The target is a bacterial VapC family toxin from a type II toxin-antitoxin system.

Target sequence: MEILLDTHVFLWYMAGDSRLSSSAKLYVDNRENIRYLSMASLWEIAIKYSYGRLTLMEPYETLIPRLLQANGINVLNMSVDHMSEVANLPFPSSTHRDPFDRLIIAQSRIEDIPVLSIDAKFDVYGIQRLW

Starting minibinder sequence: NEVIEYYQRKLQEAIENGDFAAYFETLMSALAYARENGLPNDPEYREFFIDQFLAFFERYAGADYTEEVREWFEDFFDNQ

Predicted complex (target, then binder):
Amino acid sequence: MEILLDTHVFLWYMAGDSRLSSSAKLYVDNRENIRYLSMASLWEIAIKYSYGRLTLMEPYETLIPRLLQANGINVLNMSVDHMSEVANLPFPSSTHRDPFDRLIIAQSRIEDIPVLSIDAKFDVYGIQRLW
Amino acid sequence: NEVIEYYQRKLQEAIENGDFAAYFETLMSALAYARENGLPNDPEYREFFIDQFLAFFERYAGADYTEEVREWFEDFFDNQ
């Protein structure tokens, strides 16, 4: 099956972090699944790393491509349709909603790919969420 | 500044060609350049990156979403 990882799932999987549930880890471990990381997650990680809000053991440009390749995780690039969909998401929030999560949700809706995420707030957007 | 002008030309080329992947890669390269040269706090480089990032979303995702991204950057830098 195809699976779109949210940013936290990717980072927890790479770190061996126990906050990733056993069920979620099985989804990522199963190489019969096509696992995607959004371009939006790559932007979020790069921004946070560049400004000292996220620590990586190696430079972003070296570490992230190697981790993606080693684990067979594909990058889901942004398209015009994804951009149009984020503008049309139901129930936009004026509170501290992450705009990168909203891009991931838009991609999930357009591509009909379930999102692997602990965050139940994804459930209000008419997408399938796995955990 | 010469580095900013280089990236501006690359971004313009990508947009004219309709090449979204090249646009994203160029923005990430500009951010990587800033890190490798000790420039994350340089106002010119920070302003350039943020302005280009916002302009991209304004062009393709509309003003409302662009405002959400702008608010995220403001909160990101104000809440350290």
């Amino acid at each position: 099956m195809e699976i779109l990882l949210d940013t936290h799932v990717f980072l927890w999987y790479m770190a061996g972090d126990s906050r990733l549930s056993s069920s979620a880890k099985l989804y990522v471990d199963n190489r019969e699944n096509i696992r995607y990381l959004s371009m939006a997650s790559l932007w979020e990680i790069a921004i946070k790393y560049s400004y000292g809000r996220l620590t990586l053991m190696e430079p972003y440009e070296t570490l992230i491509p190697r981790l993606l390749q080693a684990n067979g995780i594909n990058v889901l690039n942004m398209s015009v349709d994804h951009m149009s969909e984020v503008a049309n998401l139901p129930f936009p929030s004026s509170t501290h909603r992450d705009p990168f999560d909203r891009l991931i949700i838009a991609q999930s809706r357009i591509e009909d790919i379930p999102v692997l995420s602990i965050d139940a707030k994804f459930d209000v957007y008419g997408i399938q969420r796995l955990w | 500044n010469e580095v900013i002008e280089y990236y501006q030309r690359k971004l313009q080329e990508a947009i004219e060609n309709g090449d979204f992947a090249a646009y994203f890669e160029t923005l990430m390269s500009a951010l990587a350049y800033a890190r490798e040269n000790g420039l994350p706090n340089d106002p010119e480089y920070r302003e350039f990156f943020i302005d280009q990032f916002l302009a991209f979303f304004e062009r393709y995702a509309g003003a409302d979403y662009t405002e959400e991204v702008r608010e995220w950057f403001e909160d990101f830098f104000d809440n350290q």

All structures and binding changes described here are computed predictions for each variant, not measurements.

The first step makes the binder mutations L31→F, F57→L and Y60→L. L31 rests against target A46 and S50, F57 against W43, M83 and L103, and the binder's Y60 against M83. With these applied, predicted binding is greatly reduced, and the starting design remains the running best. The variant cannot be placed reliably on the target. Crowding at position 31 or lost bulk at 57 and 60 could be responsible.

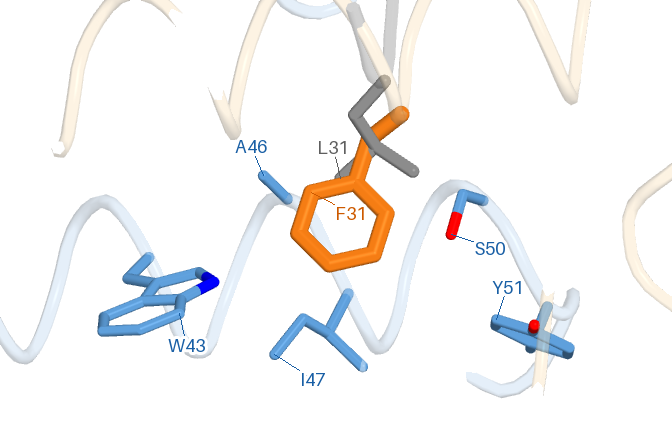
L31→F near target A46, I47 and S50, with the old side chain gray, the new one orange and target residues blue. Dashes in these pictures mark polar contacts in a single prediction; a bond that most other predictions lack is treated as absent in the text.

Next come R35→F and Y60→N. Binder R35 lies along target Y49, hydrogen-bonds to S50 and forms a salt bridge with E61, while binder Y60 contacts M83. This variant is predicted to be a much weaker binder than the running best, and its position on the target is uncertain. Phenylalanine may suit the partly polar surroundings of position 35 poorly, and asparagine offers methionine little nonpolar surface.

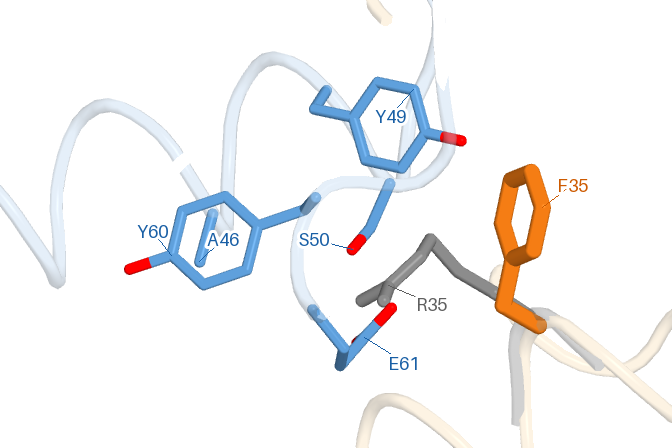
R35→F, overlaid on the earlier design's pose, near target Y49, S50 and E61.

The third step combines R46→N, Y65→K and F73→I. Binder R46 only grazes target Y51, and F73 touches I47. Y65 covers target V86, P99 and L103 and hydrogen-bonds to the P99 backbone. The binder ends up binding far worse in the prediction, with no dependable arrangement. Placing a charge on the nonpolar patch under Y65 is one plausible cause.

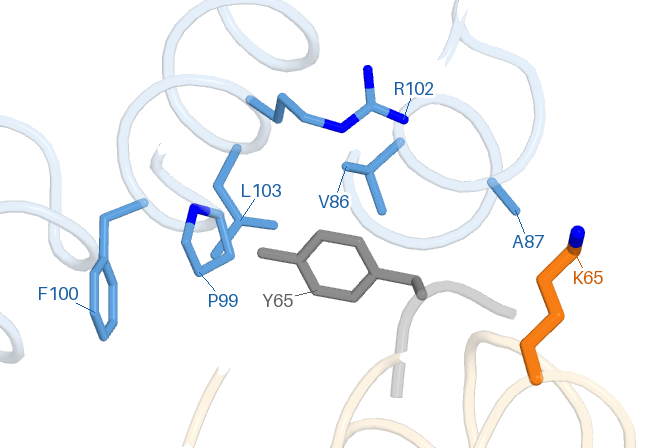
Y65→K, overlaid on the earlier design's pose, near target V86, P99 and L103.

The mutations F20→Q, A61→D and W72→R follow. Binder F20 sits on target M78, S79 and V80, A61 on M83, and W72 on I47, P99 and F100. For this set, computed binding is much lower, and no clear binding mode emerges. Each mutation puts a polar or charged group against largely hydrophobic surface, where shedding water is probably costly.

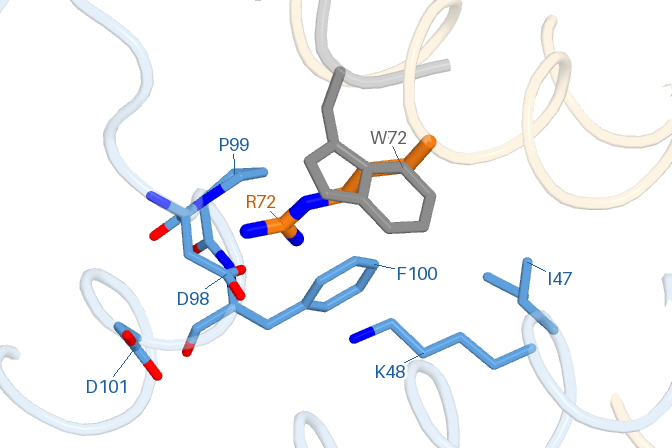
W72→R, overlaid on the earlier design's pose, near target I47, P99 and F100.

Step five makes M28→N and L31→V in the binder's second helix. Both original residues contact target A46, and L31 also reaches S50. The pair is a large predicted loss for binding. N28 now only brushes A46, V31 only brushes S50, and binder R35 loses its hydrogen bond to S50. The shorter side chains seem unable to span the gap to these small target residues.

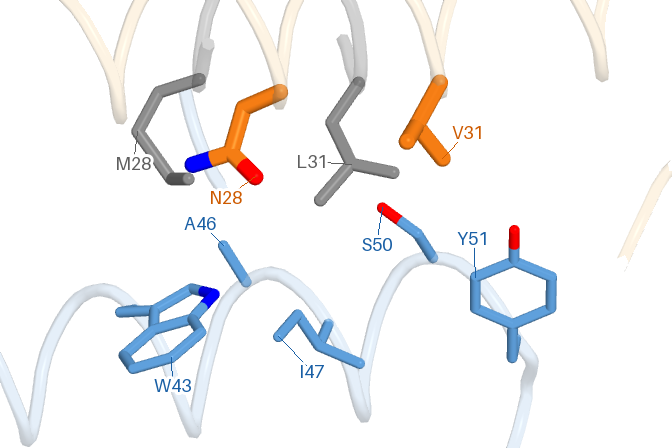
L31→V and M28→N near target A46, I47 and S50.

Step six pairs Y23→F with F76→L. Binder Y23 has no consistent target contact, whereas F76 lies against I47, K48, Y51 and R53, with a backbone hydrogen bond to R53. Carrying these mutations, the binder is expected to attach more firmly, and it becomes the running best with both retained.

F23 still makes no lasting contact. L76 gives up I47 and K48 but keeps Y51, R53 and the hydrogen bond. Elsewhere, binder F56 gains target W43 and W72 gains K48, while A61 eases off M83. The smaller leucine may let neighbouring rings settle, although removing the hydroxyl at position 23 could matter as well.

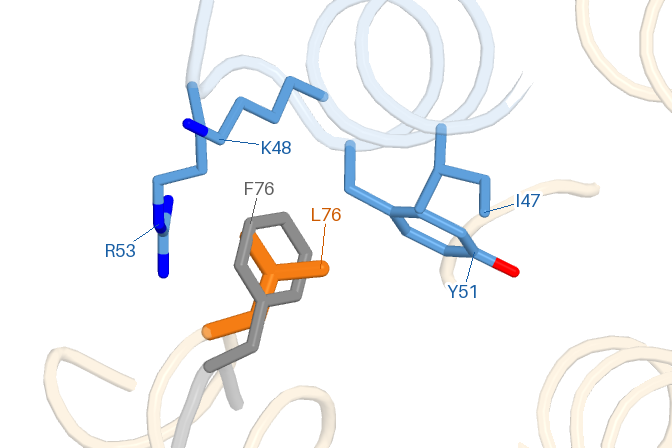
F76→L near target I47, K48, Y51 and R53.

The seventh step introduces N41→S and F56→Y. Binder N41 skims target Y51, and F56 contacts W43 and M83. With these applied, modelled binding is sharply reduced. S41 has no persistent contact, and Y56 keeps M83 but loses W43. Binder Y60 gains target V80, while E68 leaves F91. The added hydroxyl may fit poorly in a hydrophobic site that accommodates phenylalanine.

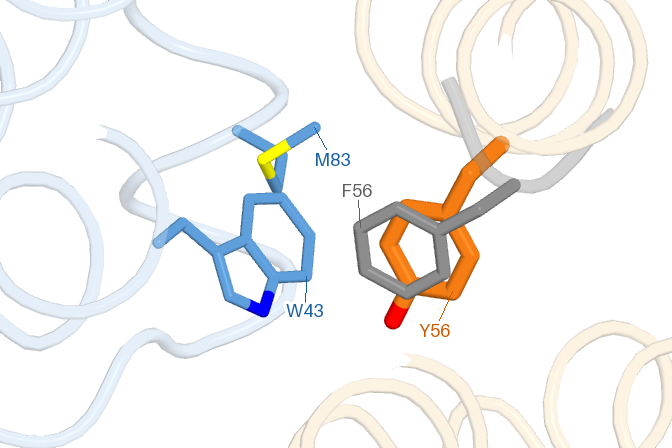
F56→Y near target W43 and M83.

Next are F24→L, L31→N and Q80→H. Binder F24 nestles against target M39, L42 and W43, L31 contacts A46, and Q80 just reaches R53. The variant is predicted to be far weaker than the running best and finds no reliable placement. Losing the ring at 24 and making 31 polar probably both erode the second helix's hydrophobic face.

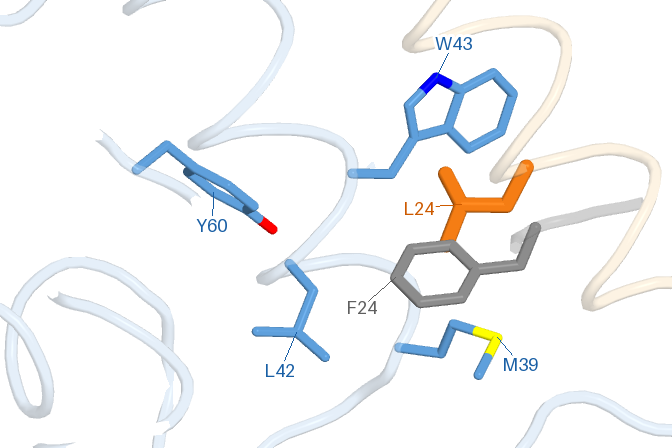
F24→L near target M39, L42 and W43.

Step nine makes F20→H, A32→V and W72→M. Binder F20 covers target M78, S79, V80 and M83, A32 touches E61, and W72 spans I47, K48, P99 and F100. The binder ends up with far worse computed binding and an unresolved position. Histidine is more polar than phenylalanine and methionine lacks tryptophan's broad face, so either could weaken an anchor.

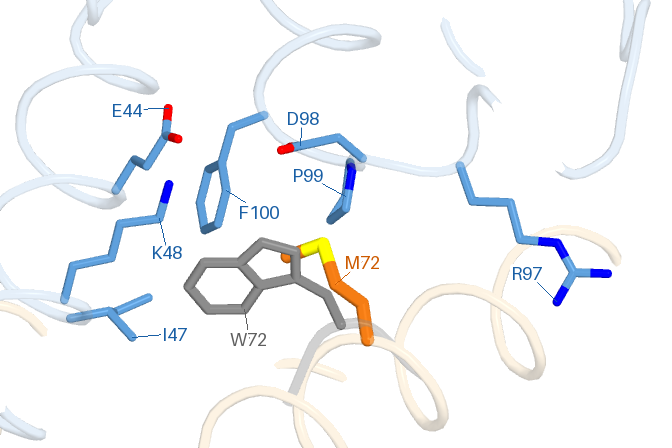
W72→M near target I47, K48, P99 and F100.

The tenth step combines F24→V, F56→W and L76→E. Binder F24 contacts target M39, L42 and W43, F56 contacts W43 and M83, and L76 lies against Y51 and R53. For this combination, predicted binding is much lower.

V24 loses W43, W56 keeps its partners, and E76 retains only the backbone hydrogen bond to R53. The binder shifts, pulling its F20 off target S79, V80 and M83 while its F23 meets W43. Shrinking one ring and enlarging another around W43 may disturb the fit, and glutamate appears to be no substitute for leucine's packing, even beside an arginine.

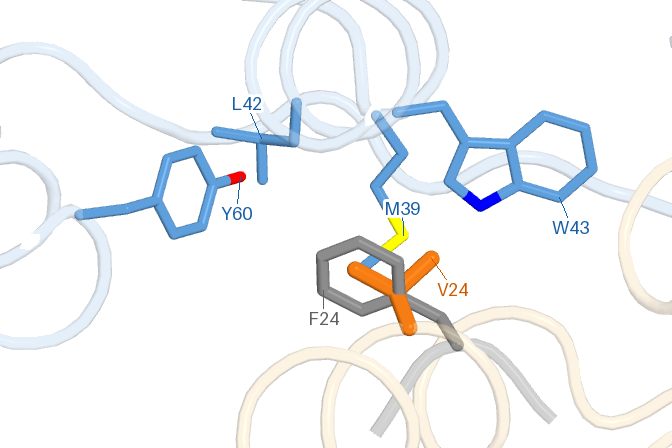
F24→V near target M39, L42 and W43.

Then come R46→D, F56→L and E68→K. Binder R46 leans on target Y51, F56 on W43 and M83, and E68 on F91 and R102, forming a salt bridge with the latter. The set is a large predicted loss for binding and yields no trustworthy arrangement. Lysine at 68 would turn attraction to R102 into repulsion, although the other charge reversal or the lost ring could also contribute.

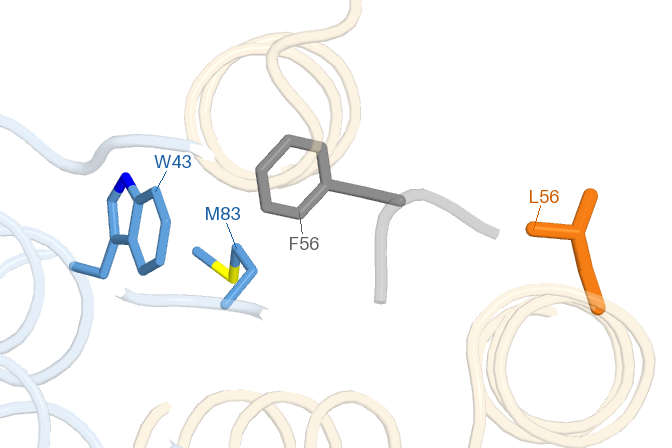
F56→L, overlaid on the earlier design's pose, near target W43 and M83.

Step twelve makes F24→Y and A61→Q. Binder F24 sits against target M39, L42 and W43, while A61 lightly touches M83, V86 and A87. Carrying these, the binder is expected to attach much less firmly. Y24 keeps its partners and hydrogen-bonds to target Y60, and Q61 hydrogen-bonds to the M83 backbone. However, binder Y65 loses target P99 and L103, along with its hydrogen bond. The longer glutamine may displace it, and the new bonds apparently do not compensate.

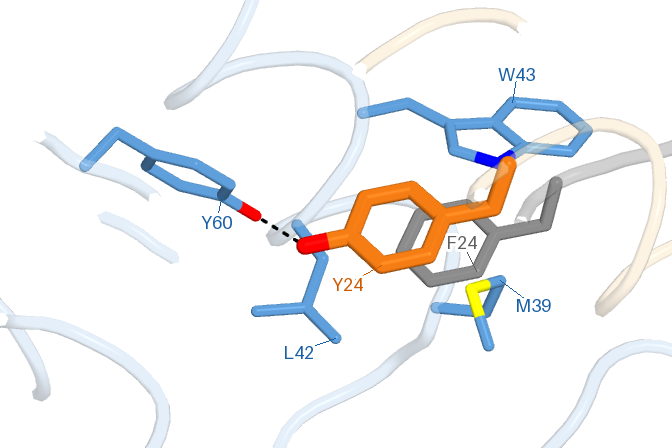
F24→Y near target M39, L42, W43 and Y60.

The next mutations are R35→K, R46→N and Y65→Q. Binder R35 engages target Y49, S50 and E61, R46 contacts Y51, and Y65 covers V86, P99 and L103. With these applied, predicted binding is greatly reduced. K35, N46 and Q65 hydrogen-bond to target Y49, Y51 and R102, respectively. Yet Q65 leaves P99 and L103, binder F57 leaves W43, and the salt bridges to target E61 and R102 vanish. Again, new hydrogen bonds seem poor payment for the contacts given up.

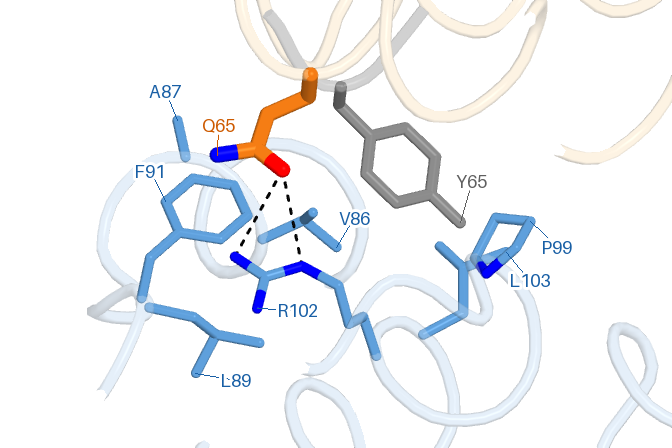
Y65→Q near target V86, F91, P99, R102 and L103.

Step fourteen combines A32→F, R35→K and Y60→L. Binder A32 touches only target E61, R35 engages Y49, S50 and E61, and binder Y60 contacts M83. This variant is predicted to be a stronger binder and becomes the running best, carrying all three mutations forward.

F32 spreads across target A46, Y49, Y60 and E61. K35 stays against Y49 and S50 without the hydrogen bond or salt bridge, and L60 keeps M83. Binder F23 and L27 gain target W43 and L31 gains I47, while F57 leaves W43 and M83 and Y65 loses its bond to P99. The new ring plausibly fills space that alanine left empty, though no variant isolates it. R35→K and Y60→L both appeared in earlier losing sets, which shows why a group's result cannot be assigned to each member.

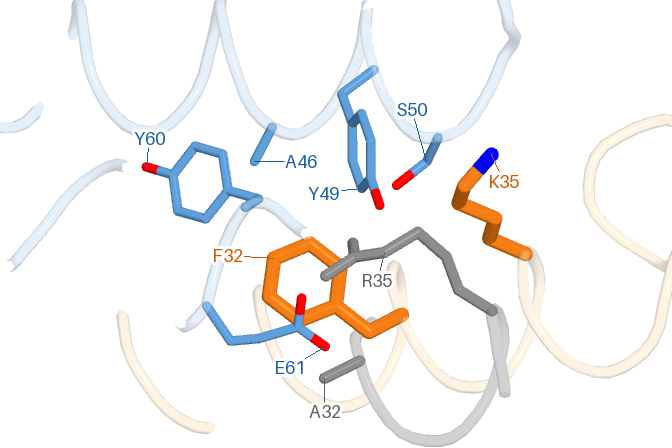
R35→K and A32→F near target A46, Y49, S50, Y60 and E61.

Step fifteen makes F24→Y, F56→Y and L60→M. Binder F24 contacts target M39, L42 and W43, F56 contacts W43, M83 and L103, and L60 contacts M83. The binder ends up binding far worse in the prediction, with no settled placement. Both tyrosines have appeared in weaker variants before, suggesting that these sites disfavor a hydroxyl.

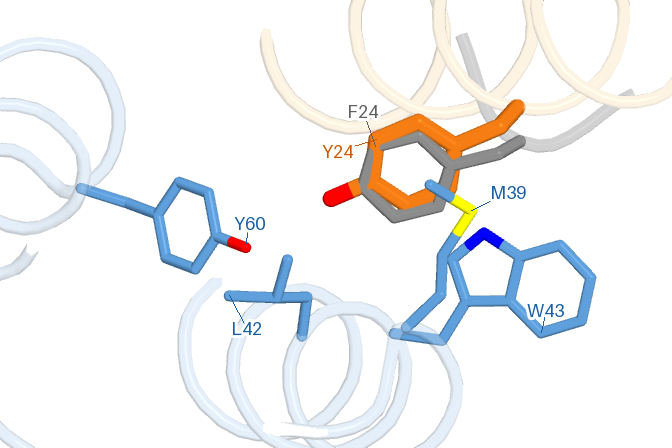
F24→Y near target M39, L42, W43 and Y60.

The mutations F20→I, K35→Y and F53→V follow. Binder F20 covers target M78, S79, V80 and M83, K35 lies along Y49 and S50, and F53 meets W43, I47 and F100. For this set, computed binding is much lower, and the binder's orientation is unclear. Isoleucine and valine are hydrophobic, but probably too compact to replace the flat rings.

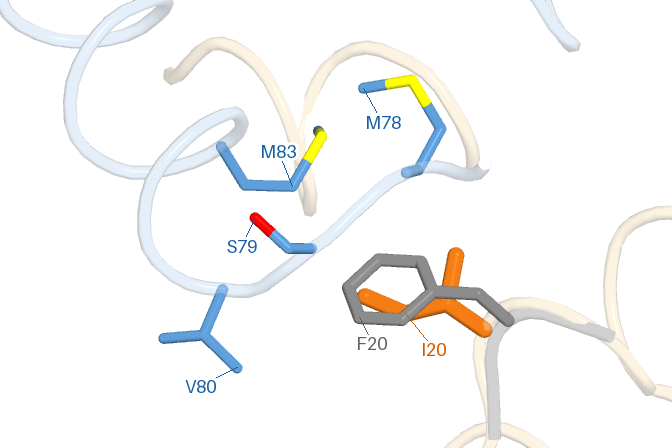
F20→I, overlaid on the earlier design's pose, near target M78, S79, V80 and M83.

Step seventeen pairs A34→M with R46→Q. Binder A34 has no regular target contact, and R46 grazes Y51. The pair is a large predicted loss for binding. Both new residues only skim target Y51, which loses its backbone hydrogen bond from binder P40 and its contact with N41. Binder F56 leaves W43, though F57 and Y65 recover earlier contacts. Disturbance of the loop beside Y51 may contribute, but the contacts do not explain so large a drop.

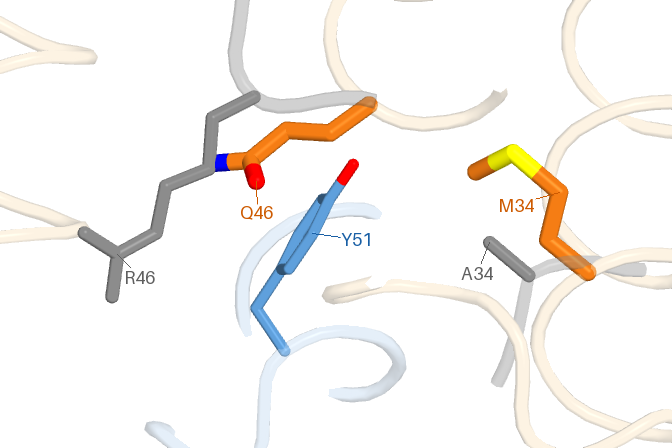
R46→Q and A34→M near target Y51.

The best design overall comes from step fourteen. It carries Y23→F, A32→F, R35→K, Y60→L and F76→L, has a confidently modelled interface, and is predicted to bind better than the starting design.

Final sequence: NEVIEYYQRKLQEAIENGDFAAFFETLMSALFYAKENGLPNDPEYREFFIDQFLAFFERLAGADYTEEVREWFEDLFDNQ

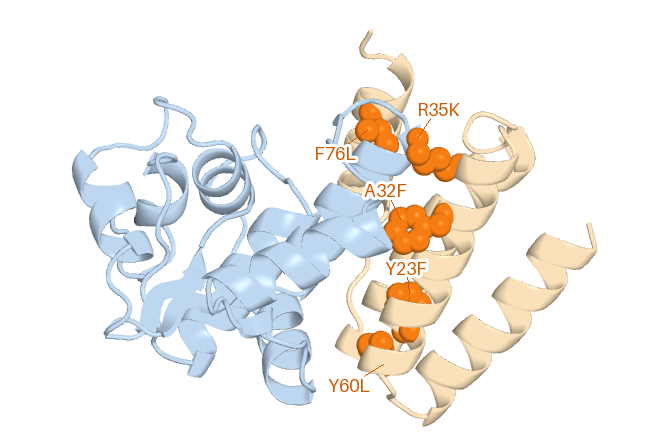
The final complex, with the target pale blue, the binder pale orange and side chains that differ from the start as orange spheres.

The predictions favor a broad hydrophobic face with closely fitted aromatic residues. Binder F24, F53 and F56 gather around target W43, supported by F23 and L27. F20 covers the target's M78 to M83 stretch, W72 spans I47, P99 and F100, and F57 and Y65 lie by V86. Along target A46 to S50, the favored side chains are methionine at binder position 28, leucine at 31 and phenylalanine at 32. Leucine serves at binder positions 60 and 76, and a small alanine at 61.

At the rim, the predictions favor lysine or arginine at binder position 35, glutamate at 68 near target R97 and R102, and an undisturbed P40 loop beside target Y51. They disfavor shrinking the aromatic anchors, adding hydroxyls at binder positions 24 or 56, and trading hydrophobic packing for charges or hydrogen bonds. Every variant that replaced binder R46 also fared worse, despite its modest contact. Because the mutations always came in groups, each single-position preference remains an inference.